# Design review of a nanobody against a bacterial toxin

Target, a bacterial toxin or one domain of it: MIANLLEVNQIKLSIQSKKNEVINFLEKLNAILCDNDFNADTDIILIRKKKKKEEEPFSTPYTLLDLDYDVSDVINRLKELTLEEYAETLIDKDDLNPPLLFVFGKELKEKQIYVKVKVKGNRRKHVLCVSFHYAKEKMSFPYA

Starting nanobody, numbered sequentially along the chain: EVQLVESGGGLVQAGGSLRLSCVASGIDLEDAYVAWYRQPPGNERDWVATIYRELTFYADSVKGRFTVSRDNAKNTLYLQMNSLEPEDTATYYCWDYVGDIWGQGTLVTVSS

In silico complex, binder last:
């Protein structure tokens, strides 16, 4: 029995996707969000994960409340993502289908919003937004 | 243009092994995000395994029995399937994430 090295190690894995891979991801994302048949109740899932007290200001629930954002506001910000806002690609240890999460940073009034997102499904695709929160640390953008 | 052609399917007894191949043209598999999916009769396509650079990922149902690999010189993706069970019966497809391109599939039938 051969253990998968990535699954045995609890090390967070970060990689840099190529420009064409990020562009393709953004095209897939917008094909869903801009579809004439788009339905926010079924075609996007926004994870509102709470964090410990010291990290609460960098949680999605806190950030949405502070921005006075609902899901439609998040959708609009996702539609605006660009290659230049790409930061990194992470392995989703909790959901390997698909394994890649794309991370972007969006500037809003001199604050950075950490956006972590994937597209799921093979027939009816939907957007899974895992994070939409104020960045705890300054983000870097390899294609800016 | 990207093309993916699967082969190696067939009839095999439970407990047996098969190796599937997916020959690619129009992309360099060494740098690609490619996966195996399967579609059991009358069901939706299920993810099986993914290879991306040196990283491999497996569905829980096949972990430890299936191995995805790549031969860069032949630009070919492989799925080695061991300890096959009747529940592994399906049409197996390879898939390129960037182009969203599917092969035609190859049928695997596992008899009890």

All structures and mutation effects described here were predicted by computation, and none was measured in an experiment.

## The base of CDR2 and the acidic residue in CDR3

The first step, T50Q, was predicted to impair binding severely. Thr50, at the base of the binder's CDR2, had only grazed target Pro99, and with glutamine there the nanobody could not be placed reliably on the toxin. The longer polar side chain may have lacked room, but so faint an original contact did not explain the result.

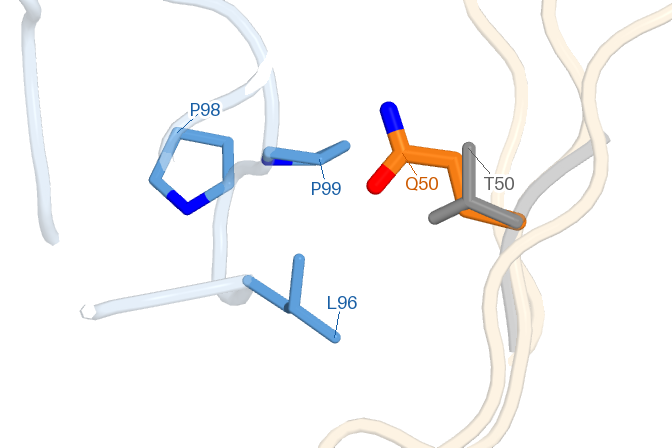
T50Q near target Leu96, Pro98 and Pro99, with the old side chain in gray, the new one in orange and target residues in blue. These views use one predicted model apiece and draw its polar contacts as dashes; the text follows the consensus of the predictions, so the two can differ.

D100N, in CDR3, was expected to give a much weaker binder than the starting design, which remained the baseline. Binder Asp100 had formed a salt bridge with target Lys125, whereas the variant yielded no trustworthy complex. Asparagine has nearly the shape of aspartate without its charge, so the charge was probably what mattered.

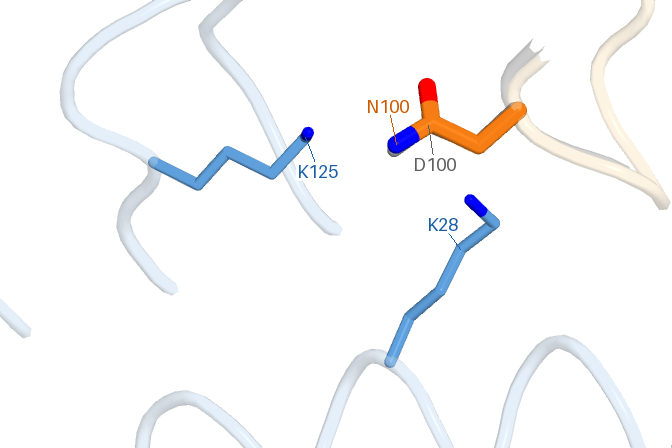
D100N laid onto the earlier design's pose, beside target Lys125 and Lys28.

D100P, at the same position, was also expected to hurt badly. It removed the acidic partner of target Lys125 and left the binding mode uncertain. Proline also restricts the backbone, but loss of charge was the simplest explanation covering both substitutions.

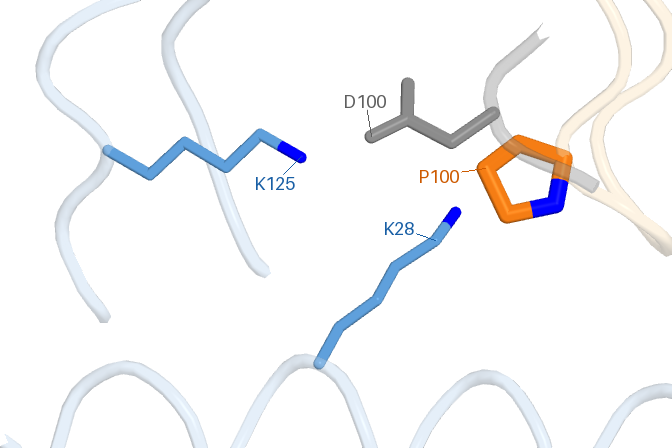
D100P with target Lys28 and Lys125.

## CDR2 and the adjoining CDR1 surface

T56V, in CDR2, was predicted to improve binding greatly and was carried forward as the new baseline. Binder Thr56 had made no consistent contact with the toxin. Val56 packed against target Glu7, and its backbone hydrogen-bonded to the backbones of target Leu6 and Val8. Elsewhere, binder Thr50 settled against target Pro99, binder Phe57 reached target Val8, and the backbone of binder Val98 gained a hydrogen bond to target Lys28.

Valine replaces threonine's hydroxyl with a methyl group and favors an extended backbone. Because the new hydrogen bonds at this position belonged to the main chain, the side chain probably acted indirectly, helping CDR2 pair like a strand with the toxin's N-terminal segment.

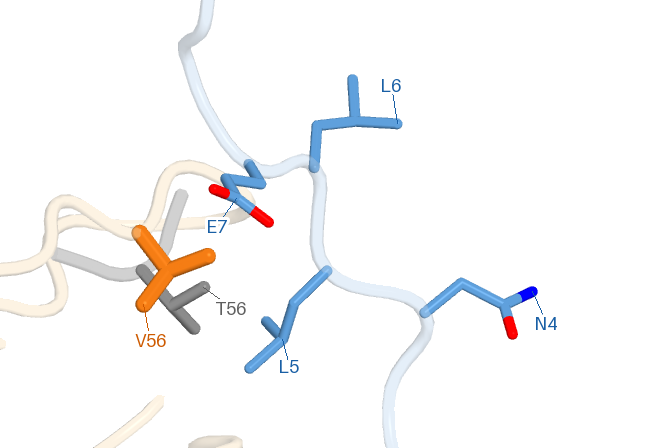
T56V with target Asn4, Leu5, Leu6 and Glu7.

On the T56V baseline, Y33K in CDR1 was expected to hurt greatly. Binder Tyr33 had rested against target Pro99 and Leu100, and the lysine variant had no dependable placement. A flexible, charged side chain was probably a poor substitute for a broad ring on this nonpolar patch.

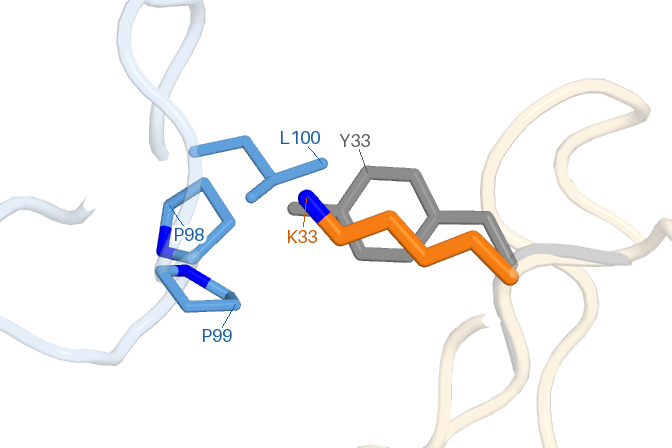
Y33K superimposed on the earlier design's pose, with target Pro98, Pro99 and Leu100.

Y33S was likewise predicted to impair binding sharply. Serine lost the packing on target Pro99 and only brushed target Leu100, and the backbone bond from binder Val98 to target Lys28 disappeared. New packing of binder Tyr97 on target Pro98 and binder Asp100 on target Lys125 did not compensate. Together, the two substitutions suggested that position 33 needed a large, mostly nonpolar face.

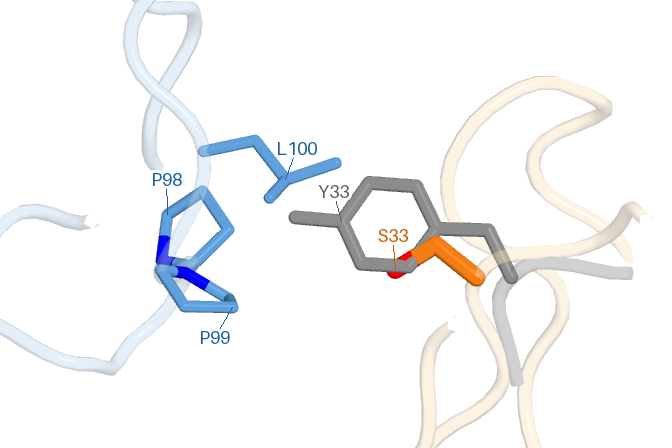
Y33S beside target Pro98, Pro99 and Leu100.

With R53F in CDR2, the nanobody was expected to be a far weaker binder. Binder Arg53 had formed a salt bridge with Glu21, on a target helix. Phenylalanine instead lay against target Lys18, while binder Leu55 picked up contact with target Ile15. The added packing apparently could not replace the charge pair.

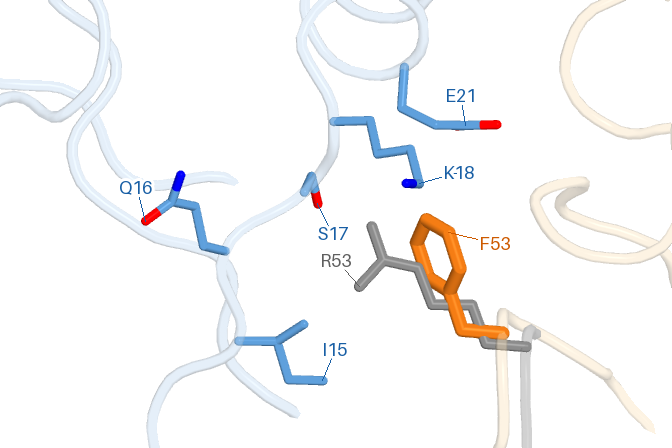
R53F among target Ile15, Gln16, Ser17, Lys18 and Glu21.

Y58D, further along CDR2, was predicted to impair binding by a wide margin. Binder Tyr58 had packed against target Glu7, whereas aspartate made only a glancing contact with target Leu96. The packing of binder Thr50 on target Pro99 and binder Phe57 on target Val8, both gained with T56V, was lost. A short acid offers little packing surface and may have been repelled by target Glu7, unsettling the neighboring part of CDR2.

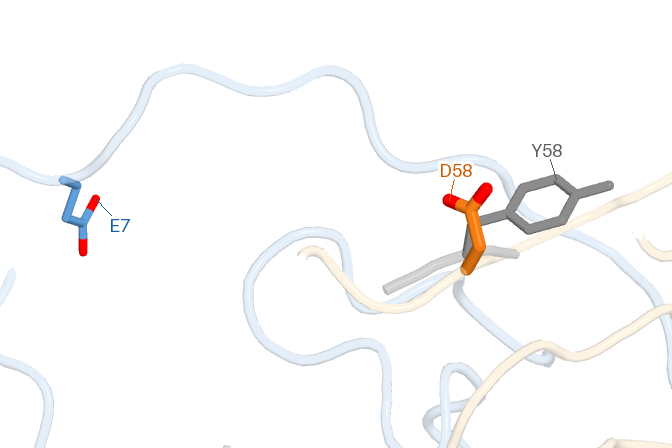
Y58D with target Glu7.

## Aromatic and acidic side chains of CDR3 and CDR2

Y97I, in CDR3, was expected to hurt severely. Binder Tyr97 had packed against target Lys28 and hydrogen-bonded to it through its own backbone. With isoleucine, no convincing complex emerged. A flat ring can lie along lysine's hydrocarbon stem, and a shorter, branched side chain apparently could not do the same job despite being hydrophobic.

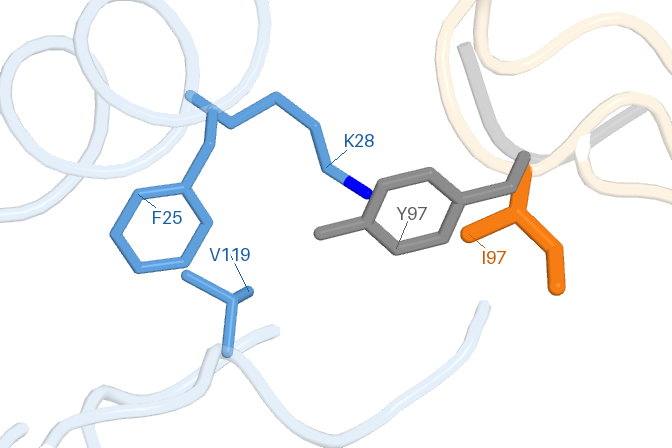
Y97I near target Phe25, Lys28 and Val119.

Y97E was also expected to produce a much weaker binder. Glutamate could in principle have paired with target Lys28, but the tyrosine's contacts gave way to an unresolved binding mode. Opposite charge therefore seemed insufficient to replace the ring.

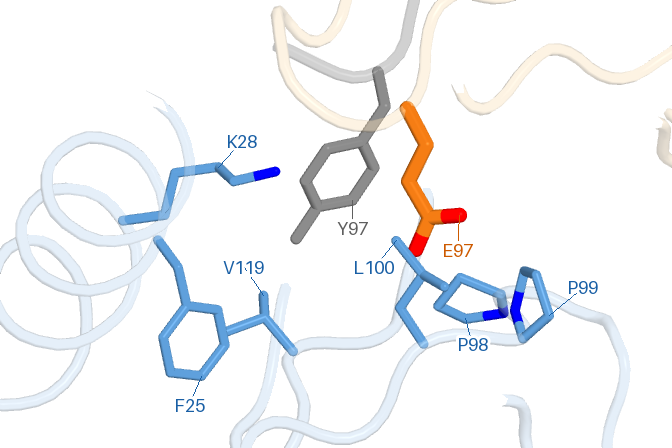
Y97E with target Phe25, Lys28, Pro98, Pro99, Leu100 and Val119.

Y52V, in CDR2, was predicted to impair binding, plainly though less drastically. Binder Tyr52 had hydrogen-bonded to target Glu21 and packed on both that residue and target Leu100. Valine kept only the leucine contact. Binder Tyr33 gained hydrogen bonds to target Ser17 and Glu21 and packed on the latter, but it left target Pro99, and binder Tyr97 stopped packing on target Lys28. The CDR1 tyrosine may have softened the loss by partly taking over the missing tyrosine's role.

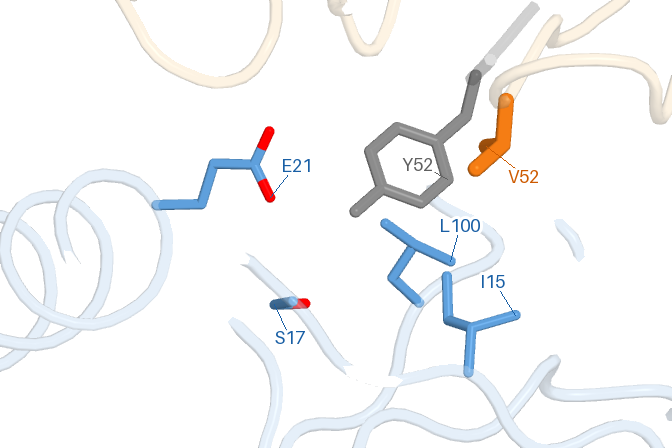
Y52V among target Ile15, Ser17, Glu21 and Leu100.

D100N, now made on the T56V baseline, was again expected to hurt greatly. This time a complex could be modelled, and in it the salt bridge to target Lys125 was gone, with asparagine merely skimming target Lys28, Asn122 and Lys125. Binder Arg53 gained packing on target Lys18, which did not offset the loss. The negative charge thus appeared necessary even with CDR2 more fully engaged.

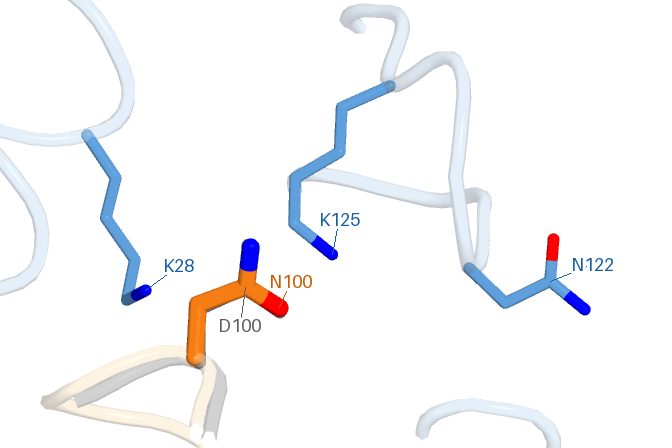
D100N beside target Lys28, Asn122 and Lys125.

F57V, in CDR2, was predicted to impair binding heavily. Binder Phe57 had spanned target Val8, Ile91 and Pro99, nonpolar residues from separate stretches of the chain. The valine variant could not be positioned with confidence, plausibly because its side chain was too short to bridge them.

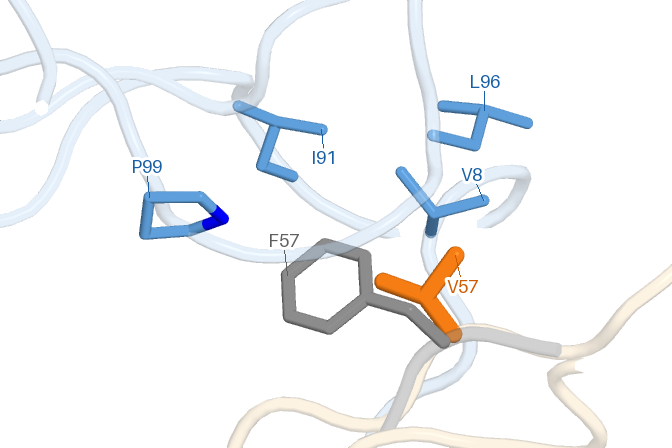
F57V with target Val8, Ile91, Leu96 and Pro99.

Back in CDR3, Y97K was expected to give a far weaker binder. The ring that had lain against target Lys28 was replaced by a like charge, and no reliable arrangement was found. Repulsion may have contributed, but since isoleucine and glutamate had also fared badly, loss of the tyrosine ring was the likelier common cause.

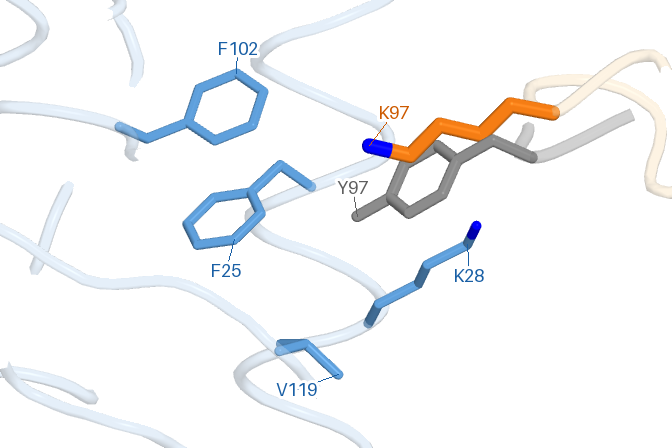
Y97K near target Phe25, Lys28, Phe102 and Val119.

F57M was predicted to impair binding strongly. Methionine still touched target Val8 and Ile91, but exchanged target Pro99 for Leu100. Binder Tyr33 and Thr50 also lost target Pro99, while binder Tyr33, Trp47 and Trp95 gained packing on target Pro98. The backbone bond from binder Val98 to target Lys28 was lost as well. Taken with F57V, this shift suggested that the rigid phenyl ring held the interface in register in a way that hydrophobicity alone did not.

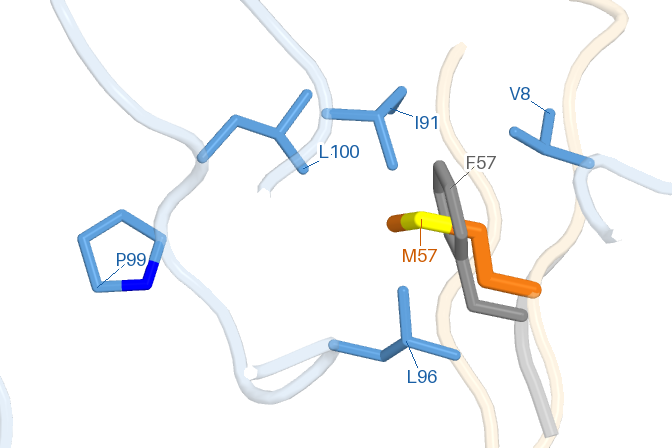
F57M among target Val8, Ile91, Leu96, Pro99 and Leu100.

## Aliphatic side chains of CDR2 and CDR3

L55N, in CDR2, was expected to hurt a great deal. Binder Leu55 had packed against target Val8, and the asparagine variant gave no credible bound structure. A polar amide probably suited that nonpolar contact poorly, and it may also have disturbed the backbone pairing at neighboring binder Val56.

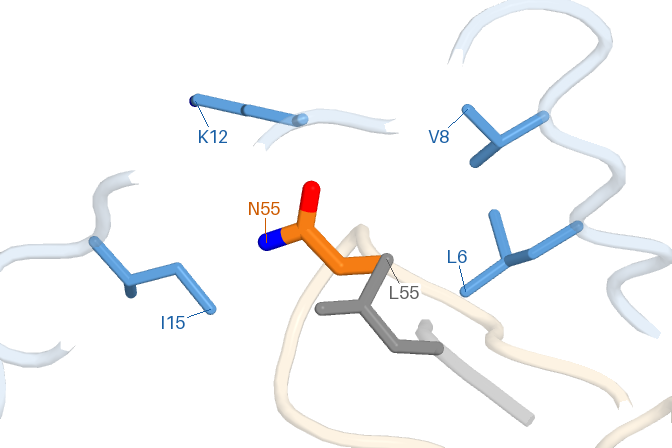
L55N with target Leu6, Val8, Lys12 and Ile15.

V98S, in CDR3, was predicted to improve binding and was kept, a clear gain though smaller than that from T56V. Binder Val98 had packed on target Asn24, with a backbone hydrogen bond to target Lys28. Ser98 gave up the packing and bonded through its backbone to both residues. Binder Tyr33 also gained a hydrogen bond to the backbone of target Leu100. The smaller, polar side chain may have let the CDR3 main chain sit more comfortably against the target helix.

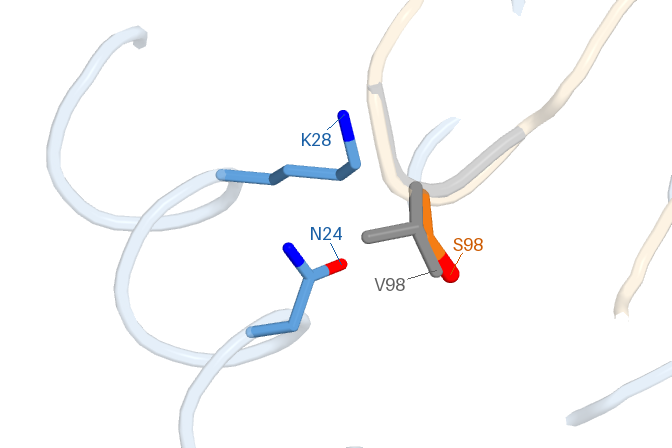
V98S beside target Asn24 and Lys28.

## The whole interface

The best design overall was T56V/V98S, which had a confidently modelled interface and was expected to be a much stronger binder than the starting nanobody.

Final sequence: EVQLVESGGGLVQAGGSLRLSCVASGIDLEDAYVAWYRQPPGNERDWVATIYRELVFYADSVKGRFTVSRDNAKNTLYLQMNSLEPEDTATYYCWDYSGDIWGQGTLVTVSS

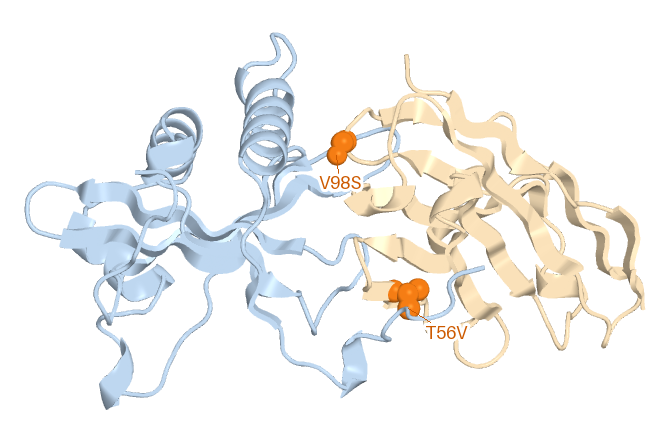
The whole final complex, with the target in pale blue, the binder in pale orange and the side chains changed by T56V/V98S as orange spheres.

The predictions favored an aromatic core on the binder: Tyr33 on target Pro99 and Leu100, Tyr52 between target Glu21 and Leu100, Phe57 across target Val8, Ile91, Leu96 and Pro99, and Tyr97 along target Lys28. Around that core they favored complementary charges, with binder Arg53 facing target Glu21 and binder Asp100 facing target Lys125. Binder Asp31, Tyr37, Trp47 and Trp102 also touched the toxin, but their importance went untested.

Both predicted gains came with new main-chain hydrogen bonds. Along the toxin's N-terminal segment, the preferred binder residue was valine at 56, supported by nonpolar Leu55 and aromatic Tyr58. Against the helix bearing target Asn24 and Lys28, it was a small, polar serine at binder position 98. The binder changes to avoid, by these predictions, were replacing the interface rings with aliphatic, polar or charged side chains, removing the charge at 53 or 100, and introducing glutamine at 50 or asparagine at 55.